# Editing a minibinder against an HPt domain-containing protein

The target is an HPt domain-containing protein from Maridesulfovibrio.

Target sequence: MLGESTYIVKIDPDLIDLAPVLMESLNQELDKMMLHIDDANFEKIEELAHSSRGAALTFGFDAYARKLRQLKKTSLDKDVLETIIIFKELRLLLDNVEFI

Starting binder: DDYREHMRNLLEMILRPLAEKVPKVKDPEIVDLFNEIRAEVESDDFEGDRSTFRRVLKGLRELYREIERARREAEEEE

Here is the predicted structure of the unmutated complex.
């Protein structure tokens, strides 16, 4: 478990200067989704997951986008435990990003 | 329309963190540039084509560069 894998993201050269802003935005969206679990507001979690996935695909965050699709599913199923697990996996991806 | 909405949403994802940074910089030219870009992106007339998207992105790159330069200069003076 130690030696977590680096999340390689191939980013459009036109976007590389904005990478810190993109990371900030994705982290803010994840924080918002995580707050909504306290109120069991799965509708809002699903909405935010949908929006974040569109941006992730455009920026080249393909693995993050795939995990967001899973999050949409667990939110629609109202599966608290799986949703929390996916939140942790999403955070791990964002914490280990390296742009190429 | 889906493409235009997708492009607008993507640009909003960039604009949102910048909106928090711009007031802290105390530079009217940076504020003006930010407001111009935001007004275009949020306008009903926003063209969601590739050339508009790339032009707006170039403006956002320039804005972020100026924000970071101004922030560093302010920190060095204190």
């Amino acid at each position: 478990m130690l030696g977590e894998s680096t999340y390689i993201v191939k980013i459009d050269p036109d976007l590389i200067d904005l990478a810190p802003v993109l990371m900030e935005s994705l982290n803010q969206e994840l924080d918002k989704m995580m707050l909504h679990i306290d109120d069991a507001n799965f509708e809002k979690i699903e909405e935010l997951a949908h929006s974040s996935r569109g941006a992730a695909l455009t920026f080249g965050f393909d693995a993050y986008a795939r995990k967001l699709r899973q999050l949409k599913k667990t939110s629609l199923d109202k599966d608290v435990l799986e949703t929390i697990i996916i939140f942790k996996e999403l955070r791990l991806l964002l914490d280990n990003v390296e742009f190429i | 329309d889906d493409y235009r909405e997708h492009m607008r949403n993507l640009l909003e994802m960039i604009l949102r963190p910048l909106a928090e940074k711009v007031p802290k910089v105390k530079d009217p030219e940076i504020v003006d540039l930010f407001n111009e870009i935001r007004a275009e992106v949020e306008s009903d007339d926003f063209e969601g084509d590739r050339s508009t998207f790339r032009r707006v992105l170039k403006g956002l790159r320039e804005l972020y560069r100026e924000i970071e330069r101004a922030r560093r200069e302010a920190e060095e003076e204190e």

All structures and outcomes here are model predictions, so experiments might show different effects on binding.

## Helix 1 and the nearby face of helix 3

The first candidate makes two edits in the binder's helix 1, H6N and M13H, and is expected to be a stronger binder than the starting design. N6 stays against target G54 and hydrogen-bonds to T58, now through a backbone contact. H13 keeps methionine's contacts with target S25 and A55 and trades E29 for S51, a small polar neighbor that may suit an imidazole ring. Binder E5 also gains a hydrogen bond to target H50, while binder E20 loses one to Q28. Neither edit can take sole credit, and both enter the baseline.

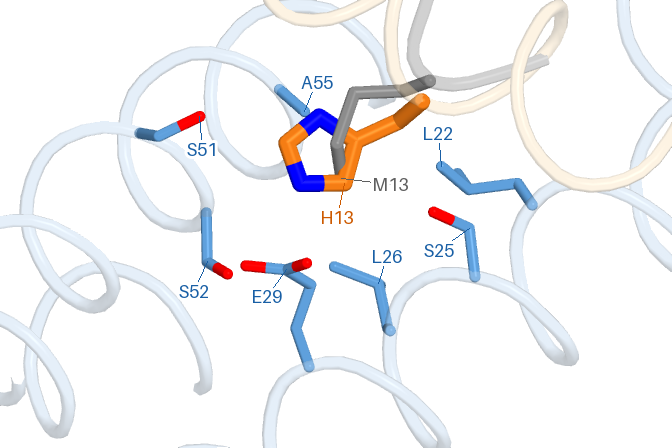
M13H among target L22, S25, L26, E29, S51, S52 and A55, with the old side chain gray, the new one orange and target residues blue. Here and below, any dashes link polar atoms that lie close in one sampled model; the text follows the consensus of the predictions, so the two can differ.

Next come L18K in helix 1 and F53L in helix 3, which together score far below the baseline. Binder residue 18 gives up a hydrophobic contact with target V21 for a salt bridge with E24, and residue 53 loses touch with target T58. The binder shifts, and its N6 and N9 lose contacts around T58, G54 and A55. One new ion pair apparently cannot make up for that.

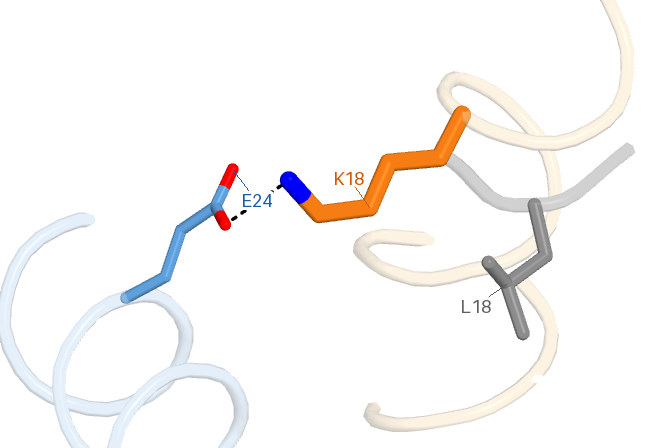
L18K and target E24, with the old binder overlaid on the new pose.

E20R, toward the far end of helix 1, is predicted to be advantageous. The binder's glutamate sat near target E24, like charge against like. Arginine replaces that likely repulsion with a salt bridge and also hydrogen-bonds to target Q28. The edit is carried forward.

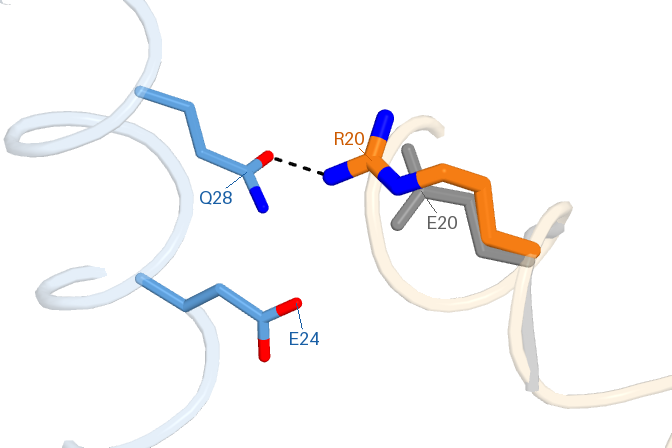
E20R with target E24 and Q28.

Near the start of the same helix, E5I is inferior by the score. Isoleucine cannot reproduce glutamate's hydrogen bond to target H50 and finds no lasting contact of its own. The salt bridge from binder D1 to target R53 also goes, suggesting that polar contacts help position this end.

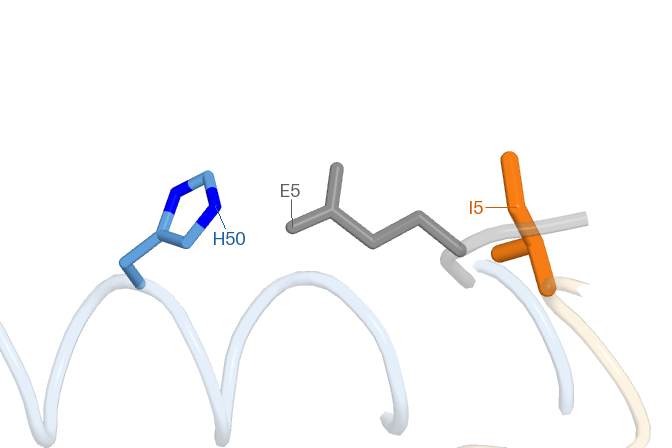
E5I beside target H50.

With K21P in helix 1, the candidate is expected to be a weaker binder. Lysine's salt bridge to target E24 disappears, as does the hydrogen bond from binder R20 to target Q28. Losing the charge is a plausible cause, and proline may also distort the helix.

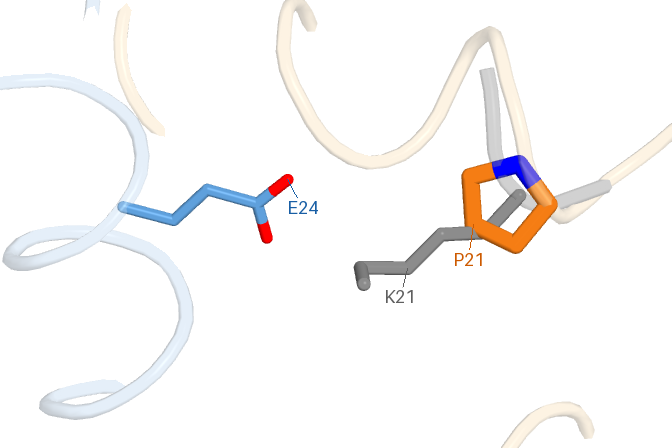
K21P beside target E24.

Y64Q, in helix 3, scores below the baseline. The tyrosine lies across target L18 and V21, whereas glutamine reaches only V21. Binder L60 picks up a contact with target L18, but a broad ring seems to cover this hydrophobic patch better than a flexible amide.

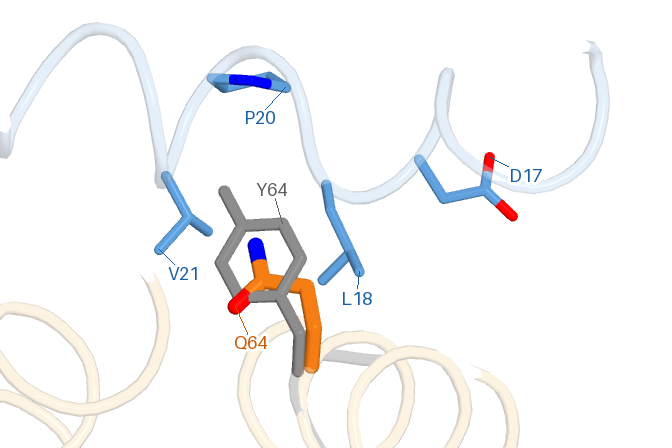
Y64Q with target D17, L18, P20 and V21.

## The middle of helix 1 and the target's hydrophobic surface

A candidate combining L10A and P17V, both in helix 1, is superior by the score. Alanine retains leucine's contacts with target A55, T58 and F59 but no longer reaches L22. Valine touches the same target residues as proline did: V21, E24 and S25. Backbone hydrogen bonds appear from binder M7 to target T58 and from binder H13 to target S51, although a few other contacts lapse. A smaller residue 10 may let the helix settle closer, and removing proline may make it more regular, but these effects are not tested separately. Both edits join the baseline.

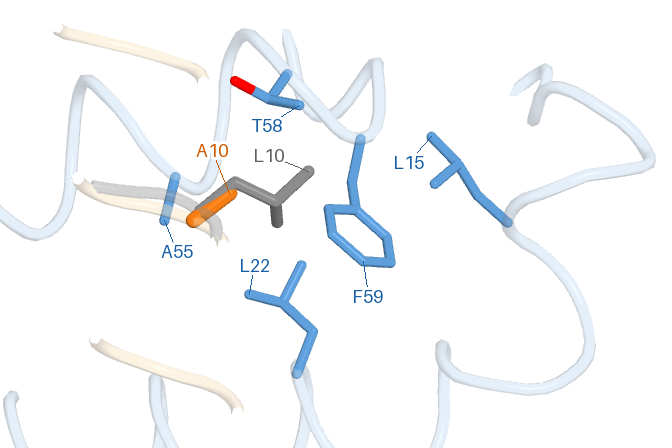
L10A among target L15, L22, A55, T58 and F59.

I14L in helix 1 and R65T in helix 3 are predicted to be tolerated, scoring about level with the baseline. Leucine preserves the hydrophobic contacts with target V21 and L22 and adds F59, while threonine gives up arginine's salt bridge to target D17. The edits may each matter little, or they may cancel. Neither is kept.

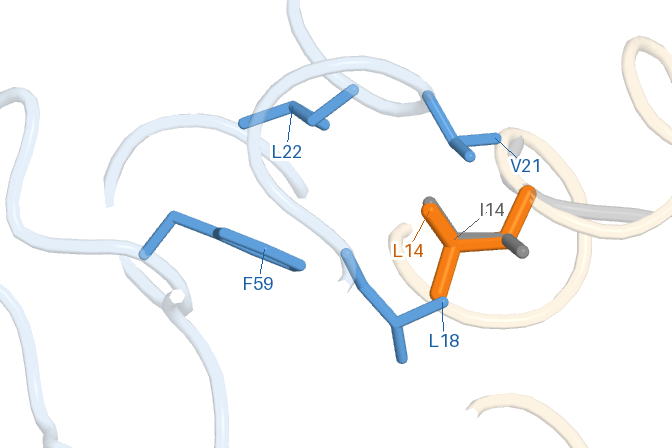
I14L with target L18, V21, L22 and F59.

Pairing A10R in helix 1 with L57M in helix 3 is predicted to be severely damaging. In the baseline, A10 nestles against target A55, T58 and F59, and L57 touches target L15. The candidate has no reliable docked arrangement, so its contacts cannot be read. A long, charged side chain on that largely nonpolar surface is the likelier problem, though methionine is not cleared.

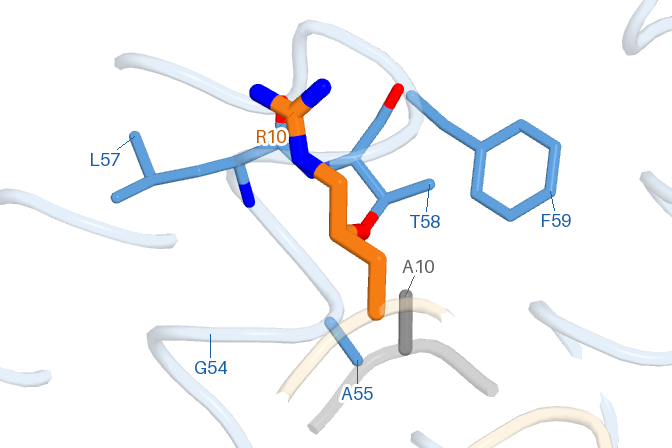
A10R with target G54, A55, L57, T58 and F59.

The combination of I14Y in helix 1 and Y64F in helix 3 also falls far below the baseline. Binder I14 normally meets target V21 and L22, with Y64 alongside on L18 and V21, but now the placement is uncertain. Phenylalanine removes only a hydroxyl, so I would suspect the bulky tyrosine at 14 first.

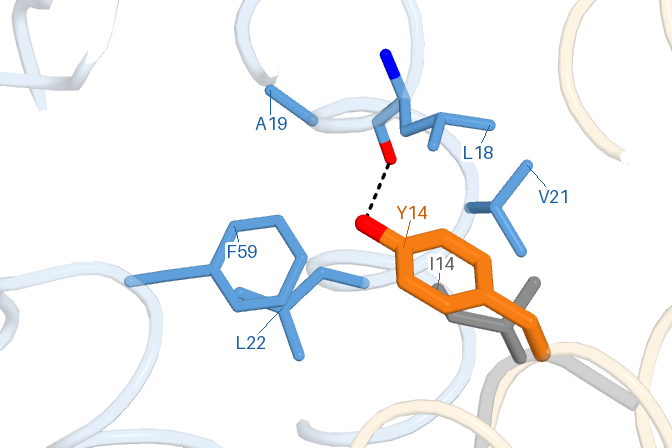
I14Y among target L18, A19, V21, L22 and F59.

A10N on its own is expected to give a much weaker binder. Alanine's snug fit against target A55, T58 and F59 gives way to a complex that cannot be modelled with confidence. Size alone is an unlikely explanation, since leucine occupied this position in earlier baselines. More probably, the amide lacks hydrogen-bonding partners here, and asparagine is also a poorer helix former.

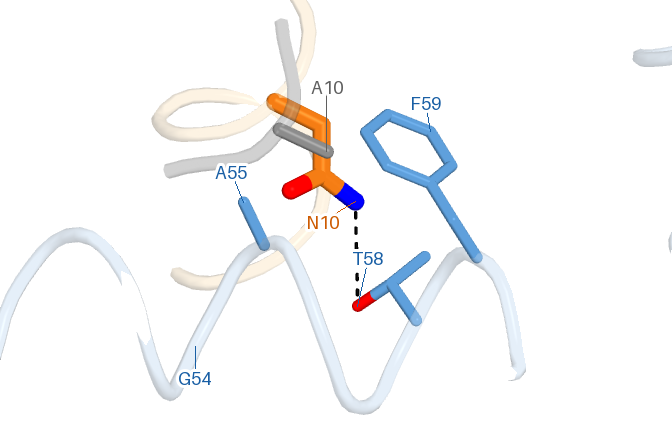
A10N with target G54, A55, T58 and F59.

When A10N is accompanied by I14G, one helical turn along, the result is again far inferior by the score. No dependable pose emerges. Glycine removes the side chain that met target V21 and L22 and may loosen the helix, but A10N already does this much harm alone, so glycine's share is unknown.

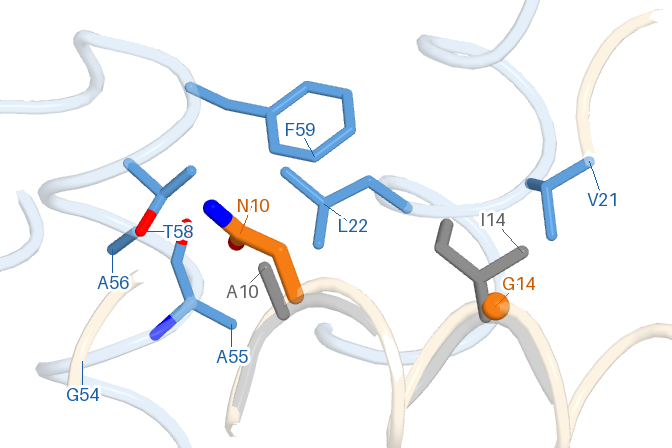
A10N and I14G near target V21, L22, G54, A55, A56, T58 and F59, with the variant overlaid on the earlier design's pose.

## The two ends of helix 1

D1V, in the loop before helix 1, and K21A, at its far end, together score below the baseline. Binder D1 loses its salt bridge to target R53, K21 loses its own to E24, and neither replacement makes a steady contact. The blame cannot be divided, but both edits at position 21 remove the positive charge, and both accompany a decline.

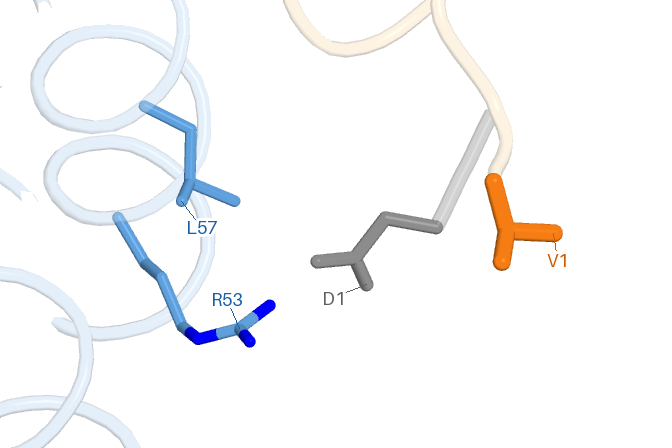
D1V with target R53 and L57.

## The central contacts and the helix 3 edge

The candidate carrying A10V and H13N in helix 1 is predicted to be heavily damaged. In the baseline, H13 hydrogen-bonds to target S25 and S51 and touches E29, S52 and A55, which A10 also meets. With both edits, the binder has no trustworthy placement. Asparagine may be too short to span the serines, and valine's branching near the backbone may crowd position 10. Either could be responsible.

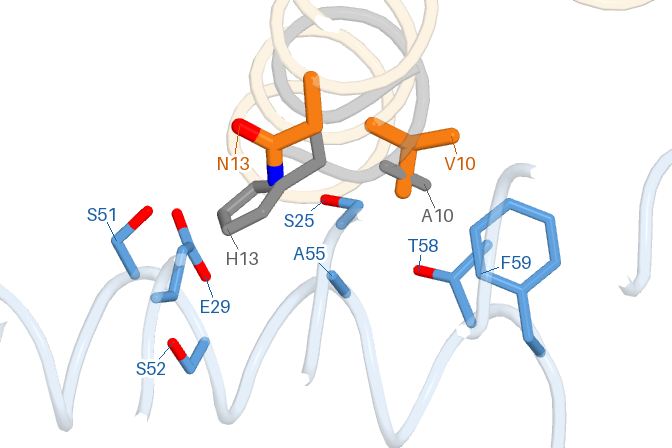
H13N and A10V with target S25, E29, S51, S52, A55, T58 and F59.

R61K in helix 3 leaves the score essentially unchanged. Arginine forms a salt bridge with target D17 and rests against L18. Lysine still touches both, but a hydrogen bond to the backbone of target D14 replaces the salt bridge. Either long, basic side chain seems to suit this acidic edge, and the baseline keeps arginine.

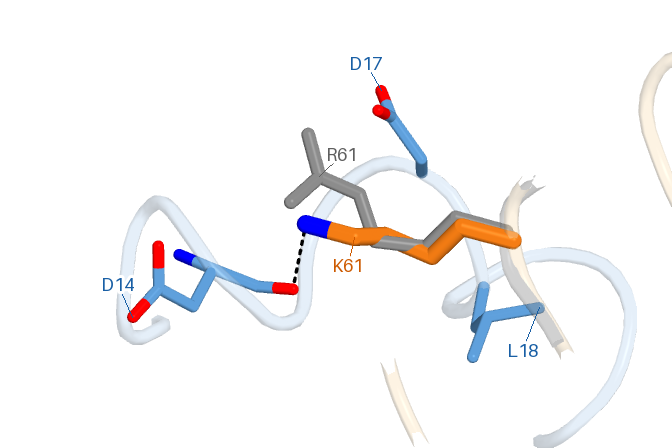
R61K with target D14, D17 and L18.

With E5L and I14K in helix 1, the candidate is expected to be a far weaker binder. Leucine, like isoleucine earlier, loses the hydrogen bond to target H50. Lysine leaves target V21 and L22 and only grazes D17, with the binder now docked differently. The cost of burying a charge could explain the move, though the edit at position 5 may contribute.

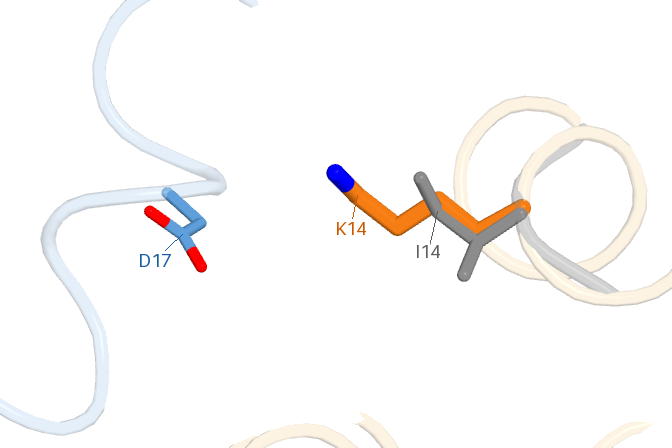
I14K and target D17, with the old binder overlaid on the new pose.

## The interface as a whole

The best design carries H6N, L10A, M13H, P17V and E20R. It scores far above the starting binder and has a confidently predicted interface.

Its sequence is: DDYRENMRNALEHILRVLARKVPKVKDPEIVDLFNEIRAEVESDDFEGDRSTFRRVLKGLRELYREIERARREAEEEE

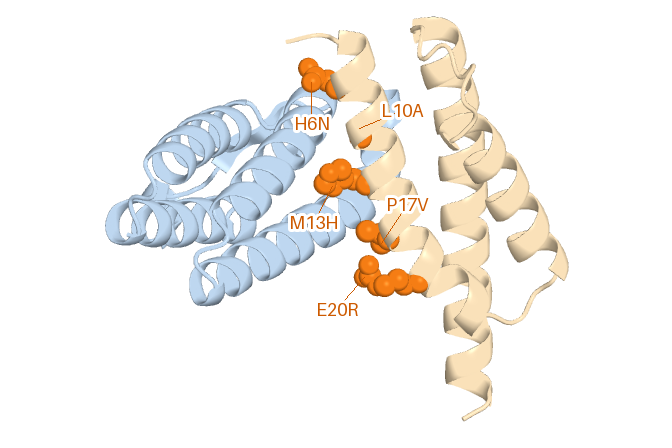
The whole final complex, with the target pale blue, the binder pale orange and the side chains that differ from the start as orange spheres.

The predictions favor a nonpolar center on helix 1: alanine at binder position 10 against target A55, T58 and F59, and isoleucine or leucine at 14 against V21 and L22. Beside these, the best design has histidine at 13 between the target's serines, asparagine at 6 by G54 and T58, and valine and leucine at 17 and 18 on V21, although those choices are only tested in pairs. On helix 3, the models prefer tyrosine to glutamine at 64, covering target L18 and V21, while binder F53 and L57 meet target L15.

Around that center, the predictions favor complementary polar groups: arginine at binder position 20 and lysine at 21 facing target E24, either basic residue at 61 near D17, glutamate at 5 for H50, and probably aspartate at 1 for R53. They argue against an acid facing target E24, against swapping the polar contacts at the ends of helix 1 for nonpolar side chains, and most clearly against asparagine at 10. With less certainty, since those edits come in pairs, they also disfavor a charge at 10, 14 or 18 and a bulky ring at 14.